# Fitting a small helical binder to IscR

A tryptophan sits at the heart of this site on IscR, a bacterial transcriptional regulator. It belongs to a helix rich in aromatic and charged side chains, and a 77-residue minibinder with three helices lies against it.

Target: MISRTSAYAIQLLCYLAEKEEKEREKSKGVFEPVFVYDIADKVGVPRNFLSKIAVVLAKKGILGSQKGPKGGVFLKVSPDKITLYDICEIFGENILKSDCILGNPQCGDSVACPMHNFWKKERERFLDYLRKTTISKLISKK

Starting binder: DPSATARRHAEALRRFLDLVDLGEPFSDADRREARRILREALRFWMEQFRRRGDDGDFSPEERLGFFVFAQASMQFQ

Modelled complex:
């Protein structure tokens, strides 16, 4: 399970990606930025927390921002190039680490612990899903 | 019922993971309680793997519960 931070970041990016897709059909790629607090209200995420997430995504170059009454945030990276793995990496998800969950210093591929083997398999399955799933793919599967 | 036990542990541990993730206050008492629940979950999972092996027929809810247990283990132990 990913953190609430990563989940909220994904919701923010999906909202912007869906809006961009709709506006592309109408206005030849002229996209109006969206205030983060409007997005937060729409998707049901705390405003201050989503604002902190947006700052991080902007620092990473995923979002741009615009000042003024028609300001807000917009995507700087195509949704088909943003994977869920990228988002989890940005927000430091501990599942991306390959540490043994039992804290055993002798834990590794050579141990006969069924729990270790199960975790290794399930973690790699999940990481593979994260690597293969883009924001574009999420909004197209509706 | 293993699925219900897994869900119960996961719900409790997720609340502590959320406190840390969201930057909410996380006291020494919170840490001790999270570790207590984690030890109970560890005993539960050790027994499940002993009985069912690593190729056990775990339900989707059990798999989710194990992921939360693993994340909490890495965070609080």
């Amino acid at each position: 399970m990913i953190s609430r931070t990563s989940a909220y970041a994904i919701q923010l990016l999906c909202y912007l990606a869906e809006k961009e897709e709709k506006e592309r059909e109408k206005s030849k790629g002229v996209f109006e930025p969206v205030f983060v607090y409007d997005i937060a209200d729409k998707v049901g995420v705390p405003r201050n927390f989503l604002s902190k997430i947006a700052v991080v995504l902007a620092k990473k170059g995923i979002l741009g921002s615009q000042k003024g009454p028609k300001g807000g945030v917009f995507l700087k990276v195509s949704p088909d190039k943003i994977t869920l793995y990228d988002i989890c990496e940005i927000f430091g998800e501990n599942i991306l680490k390959s540490d043994c969950i039992l804290g055993n210093p002798q834990c590794g591929d050579s141990v006969a612990c069924p729990m270790h083997n199960f975790w290794k398999k399930e973690r790699e399955r999940f990481l593979d899903y994260l690597r293969k799933t883009t924001i574009s793919k999420l909004i197209s599967k509706k | 019922d293993p699925s219900a036990t897994a869900r119960r542990h996961a719900e409790a541990l997720r609340r502590f993971l959320d406190l840390v993730d969201l930057g909410e206050p996380f006291s020494d008492a919170d840490r001790r309680e999270a570790r207590r629940i984690l030890r109970e979950a560890l005993r539960f999972w050790m027994e499940q793997f002993r009985r069912r092996g690593d190729d056990g027929d775990f339900s989707p809810e059990e798999r989710l519960g194990f992921f939360v247990f693993a994340q909490a283990s890495m965070q609080f132990q």

All the structures and binding effects here come from computation, with nothing measured at the bench. Each mutant is built from, and compared with, the best design so far, called the reference.

## Around the tryptophan helix

The first mutant combines D54->E and S73->N. The binder's loop residue D54 rests against target P114 and N117, while S73, in helix 3, hydrogen-bonds to the backbone of target I101. For this binder, the pair is predicted to be binding-neutral, so the reference stays. E54 adds a hydrogen bond to N117 and N73 keeps the backbone bond. Both changes preserve the chemistry, which may be why little happens.

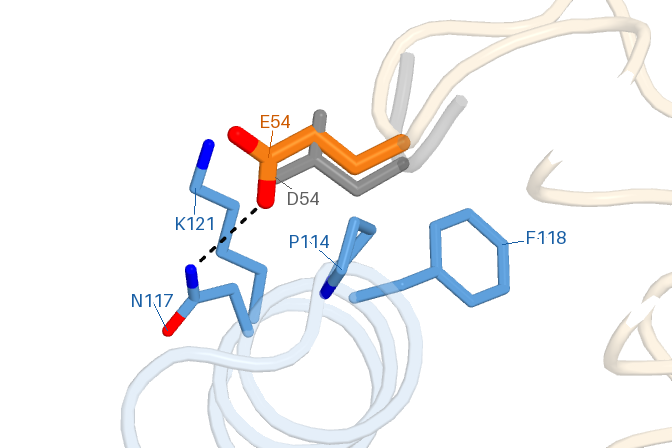
D54->E beside target P114, N117, F118 and K121, with the old side chain gray, the new one orange and target residues blue. Only one of the repeated predictions is pictured each time, with dashes for its possible hydrogen bonds; the text counts only contacts that most of the models share.

Next come M46->L and M74->K. M46, in binder helix 2, touches target M115, and M74, in helix 3, touches target N94 and the tryptophan, W119. Against the target, this form is predicted to perform worse than the reference. L46 hardly reaches M115, and K74 leaves W119 for a salt bridge with target D99. An exposed ion pair is probably poor payment for lost hydrophobic contact.

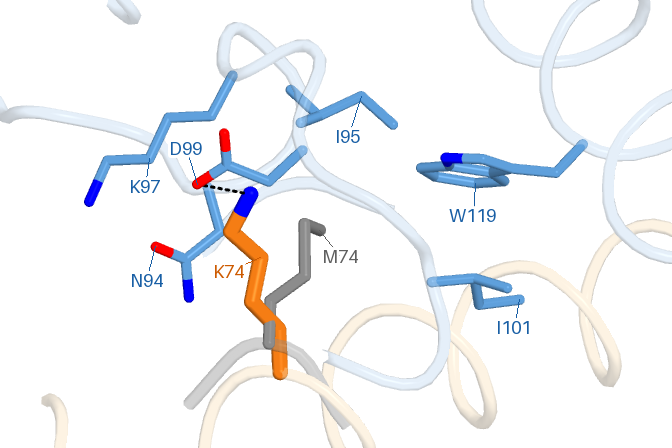
M74->K among target N94, D99, I101 and W119.

F49->L and F67->M replace two binder aromatics. F49, in helix 2, meets target P114, M115 and F118, while F67, in helix 3, meets target I95, W119, E122 and F126. Basically, the pair pushes predicted binding upward and becomes the reference. Both new residues keep those partners, and binder D54 gains a salt bridge with target K121. Slimmer, more flexible side chains may settle better among the target's rings, though neither change is tested alone.

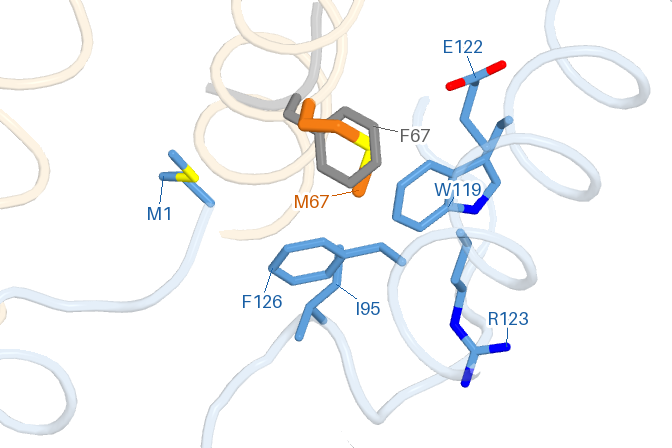
F67->M with target I95, W119, E122 and F126.

## The target's N-terminus and the hydrophobic center

D21->G and A70->G each remove a side chain. D21, in binder helix 1, hydrogen-bonds to target T5 and the backbone of R4 and T5, while A70, in helix 3, nestles against target I101 and W119. So, this mutant versus the reference: the mutant is expected to bind more weakly. G21 keeps only a backbone bond to T5, and G70 just grazes its neighbors. Glycine also tends to loosen helices, which may add to the cost.

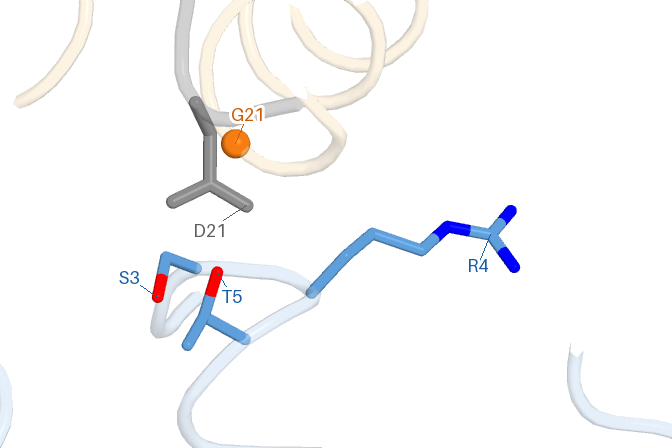
D21->G beside target S3, R4 and T5.

D18->E and L22->F both enlarge helix 1 residues. D18 lies along target R4 and forms a salt bridge with it, and L22 touches R4 and the target's own F49. The computed result is weaker binding. E18 keeps the bridge without the close packing, and F22 trades target F49 for Y8. The larger residues seem to fit this corner less neatly.

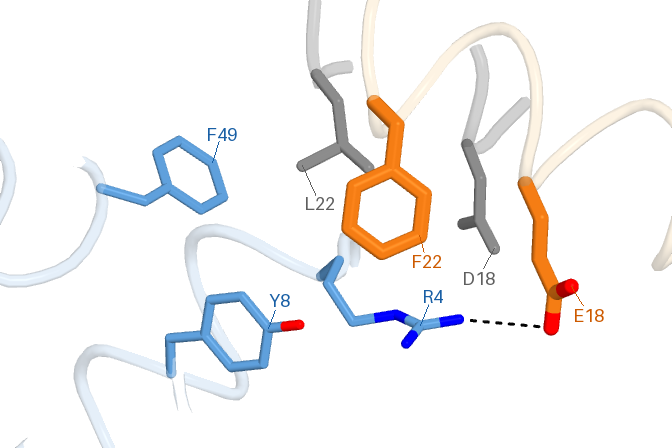
L22->F and D18->E with target R4, Y8 and F49.

Now take L42->A and F66->V. L42, in binder helix 2, only brushes target L102 and M115, whereas F66, in helix 3, spans target M115, F118, W119 and E122. The predicted binding verdict: worsened. A42 remains marginal, and V66 loses M115 and W119. Valine is probably too short to cover what the ring covers.

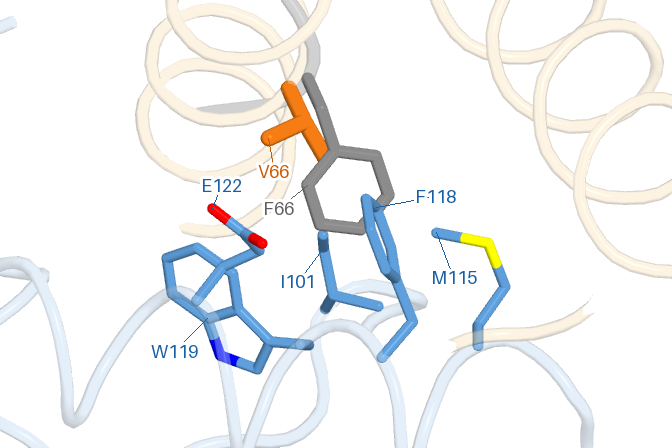
F66->V facing target M115, F118, W119 and E122.

## Helix 3 beside the target's N94

Q71->D and M74->L sit a turn apart. Binder Q71 touches target M1 and hydrogen-bonds to its backbone, while M74 contacts target N94, I101 and W119. For this binder, the pair is predicted to help binding, and it becomes the reference. D71 gives up M1 and hydrogen-bonds to N94, despite the like charge of target E93 nearby. L74 keeps the methionine's partners and adds target I95. A snugger hydrophobic fit, the polar bond or both could explain the gain.

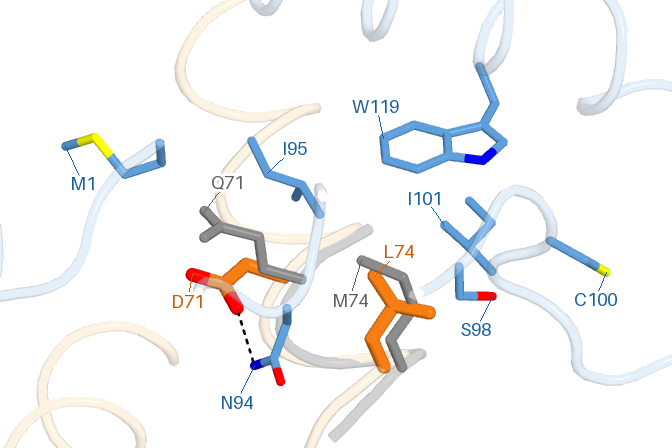
M74->L and Q71->D near target M1, N94, I95, I101 and W119.

The next mutant carries D71->Q and Q75->R, changing two binder residues that hydrogen-bond to target N94. This form is predicted to perform worse than the reference. Q71 lies against target M1 and I95, and R75 scarcely meets N94. Losing those hydrogen bonds apparently outweighs any relief from repulsion by E93.

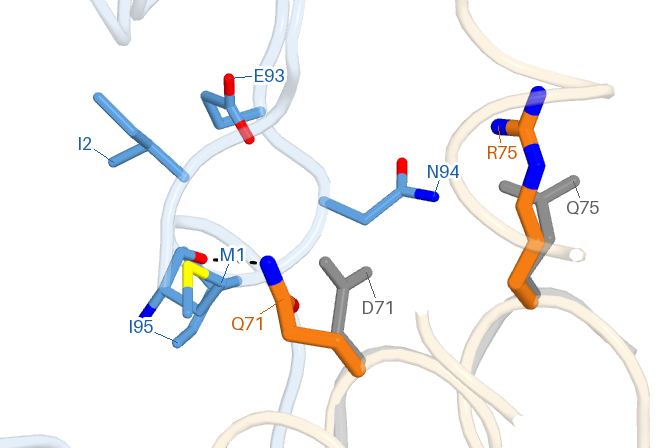
D71->Q and Q75->R near target M1, E93, N94 and I95.

Another pairs D71->Q, again beside target N94, with L22->V, where the leucine touches target F49. Basically, this pushes modelled binding downward. V22 still reaches F49. Q71 bonds to the backbone of target M1, and through its own backbone to N94, but binder Q75 loses its N94 bond and M67 slips off target I95. The glutamine may be unsettling its neighbors.

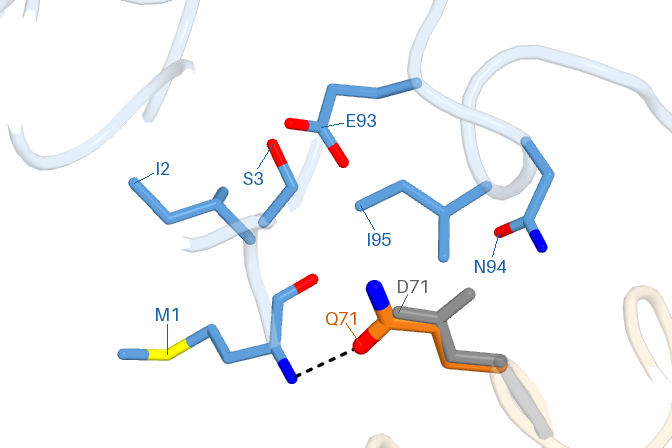
D71->Q with target M1, E93, N94 and I95.

## Facing F118 and W119

L49->I reshapes the binder residue against target M115 and F118, while A70->K lengthens the one against target I101 and W119. Set beside the reference, the mutant is expected to bind far more weakly. Both keep their partners, but binder F66 and M67 lose target E122. A long, charged lysine in alanine's tight space plausibly shifts helix 3, though the isoleucine may contribute.

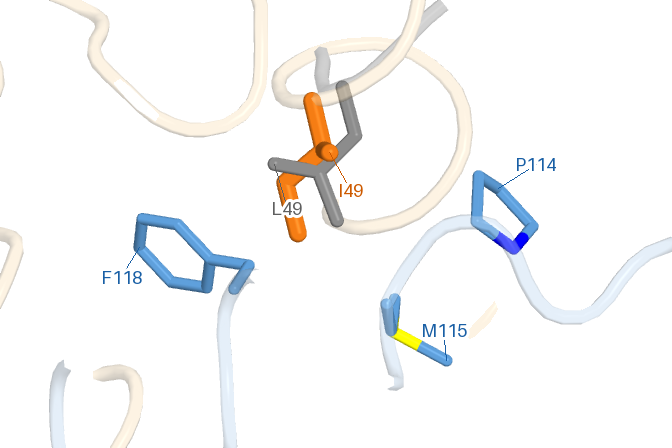
L49->I against target P114, M115 and F118.

R14->V comes with A70->D. R14, in binder helix 1, touches target M1 and sits near the like-charged R4, and A70 again faces I101 and W119. Computed for this pair: far weaker binding. The model cannot place the binder reliably, so there are no new contacts to read. Burying a carboxylate against hydrophobic residues is a likely problem, but the loss of arginine could matter too.

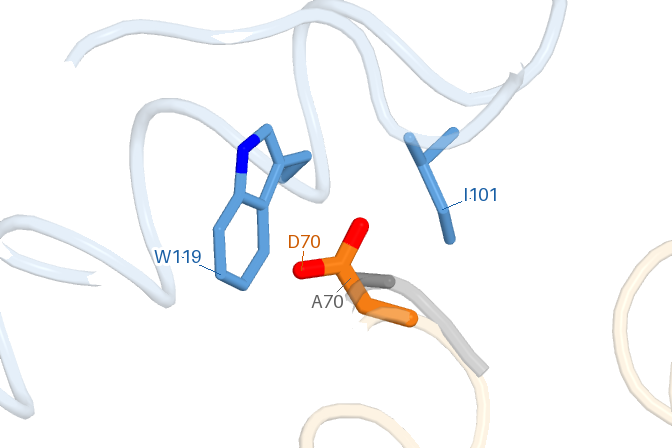
A70->D beside target I101 and W119.

F58->I and Q77->N alter binder residues outside the helices. F58 leans on target F118, and the terminal Q77 skims target G103. The binding verdict in the model: worsened. I58 still meets F118, and N77 skims target I101 instead. The contacts explain little, although ring against ring may be the better match at F118.

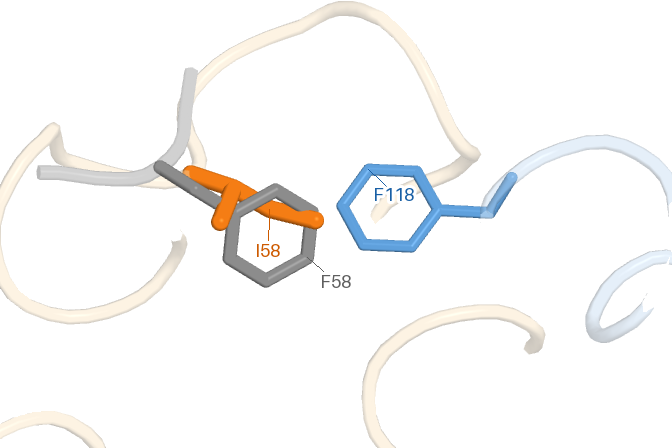
F58->I next to target F118.

L49->F restores the starting residue against target M115 and F118. It comes with D54->P, where the aspartate touches F118, hydrogen-bonds to target N117 and pairs with K121. For this binder, the combination is predicted to hinder binding. F49 keeps the leucine's partners, but P54 makes only glancing contact with target P114 and F118. Proline cannot supply the polar links, which probably accounts for some of the loss.

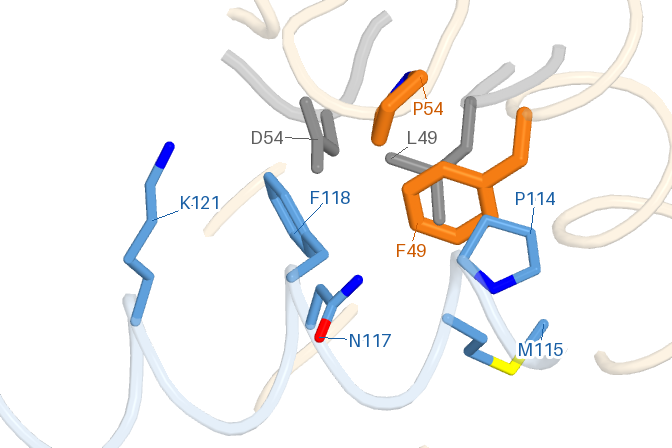
L49->F and D54->P along target P114, M115, N117, F118 and K121.

## Across the center and its polar edges

R14->L removes the charge beside target M1 and R4, and F66->Y adds a hydroxyl to the binder ring contacting target I101, F118, W119 and E122. This form is predicted to perform far worse than the reference. L14 still touches M1, while Y66 loses I101 and hydrogen-bonds to the backbone of target M115. The hydroxyl may be awkward to bury, or the arginine may matter more than its contacts suggest.

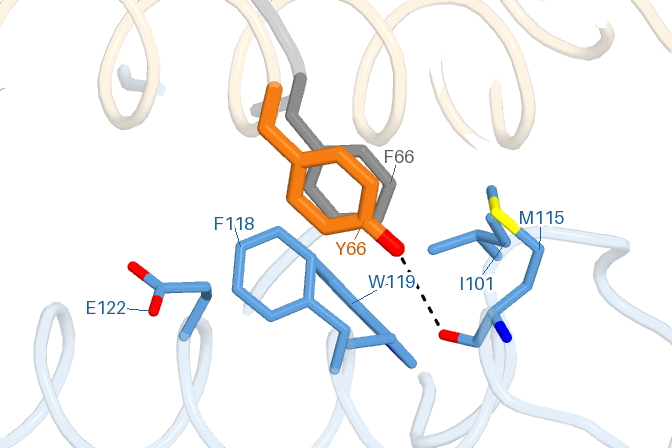
F66->Y among target I101, M115, F118, W119 and E122.

D71->Q and Q75->V replace the binder's hydrogen-bonding partners for target N94. Basically, they push computed binding downward. Q71 only brushes the target's N-terminus and E93, and V75 makes faint contact with N94. As with arginine at 75, the lost hydrogen bonds offer a plausible reason.

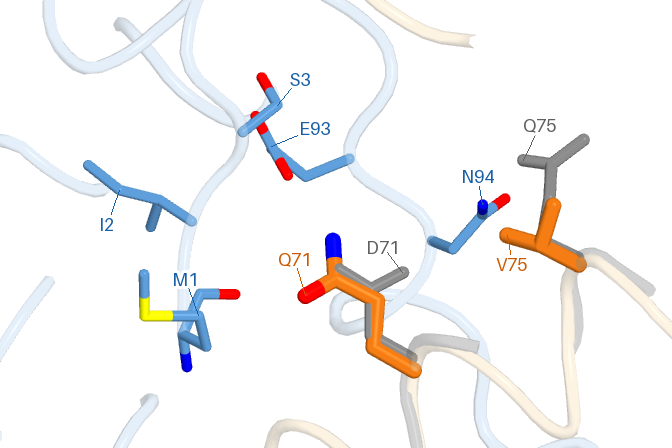
D71->Q and Q75->V near target M1, E93 and N94.

R14->A trims the binder residue touching target M1, and L49->F enlarges the one against target M115 and F118. Compared with the reference, the mutant is expected to bind far more weakly. A14 has no stable target contact. F49 keeps its partners, but binder D54, F66 and M67 lose target F118, E122 and I95, respectively. The ring may nudge the interface apart, although every mutant lacking R14 also fares very poorly.

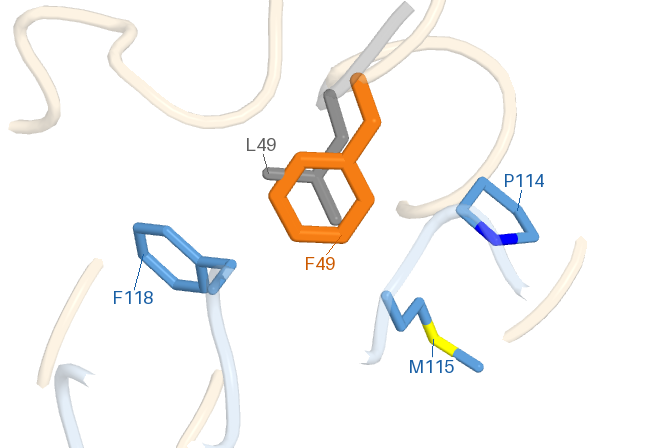
L49->F against target P114, M115 and F118.

F66->I and Q75->N shrink two helix 3 residues: the ring contacting target I101, F118, W119 and E122, and the amide bonded to target N94. The calculation gives far weaker binding. I66 loses I101, N75 hardly reaches N94, and binder D71 loses its N94 bond as well. The center and the polar edge seem to loosen together.

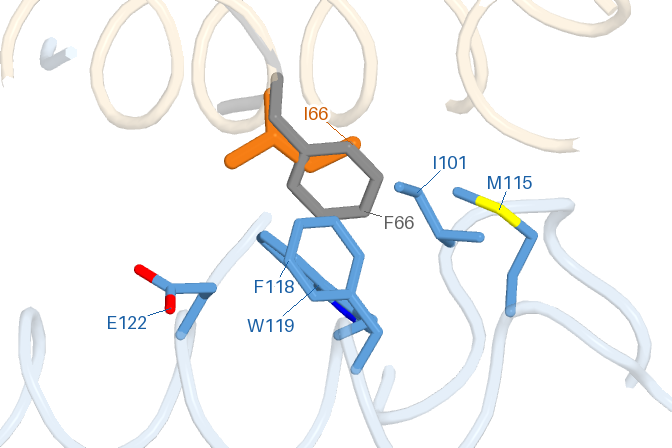
F66->I with target I101, M115, F118, W119 and E122.

## What this target wants

The best design carries F49->L, F67->M, Q71->D and M74->L. It is predicted to bind far better than the starting binder, with a confidently modelled interface.

Final binder: DPSATARRHAEALRRFLDLVDLGEPFSDADRREARRILREALRFWMEQLRRRGDDGDFSPEERLGFMVFADASLQFQ

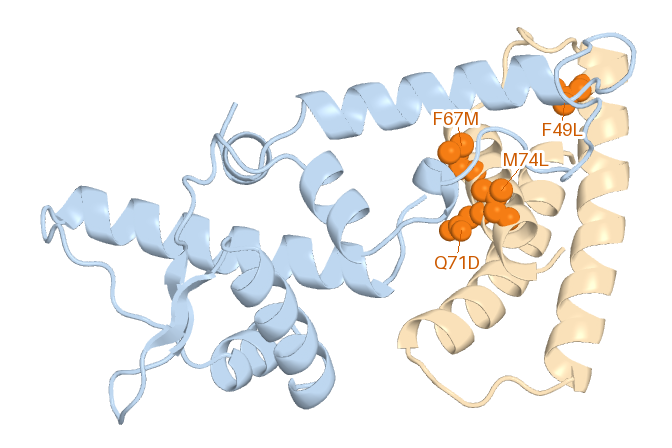
The whole final complex, with the target pale blue, the binder pale orange and side chains that differ from the start as orange spheres.

The predictions favor a closely fitted hydrophobic face around target W119: phenylalanine at binder position 66, flexible methionine at 67, small alanine at 70 and leucine at 74. Binder M46, L49 and F58 extend that face over target M115 and F118.

At the edges, they favor specific polar partners: binder D71 and Q75 for target N94, an acid at 54 for target N117 and K121, and D18 and D21 for target R4 and T5. Binder L22 and R14 are also worth keeping, though the contacts do not explain why arginine would be preferred.

The modelled results argue against charge at 70 or 74, glycine at 21 or 70, proline at 54, glutamine at 71, and valine, isoleucine or tyrosine at 66. Every mutant carries two changes, so these preferences are inferred from pairs, with no position tested alone.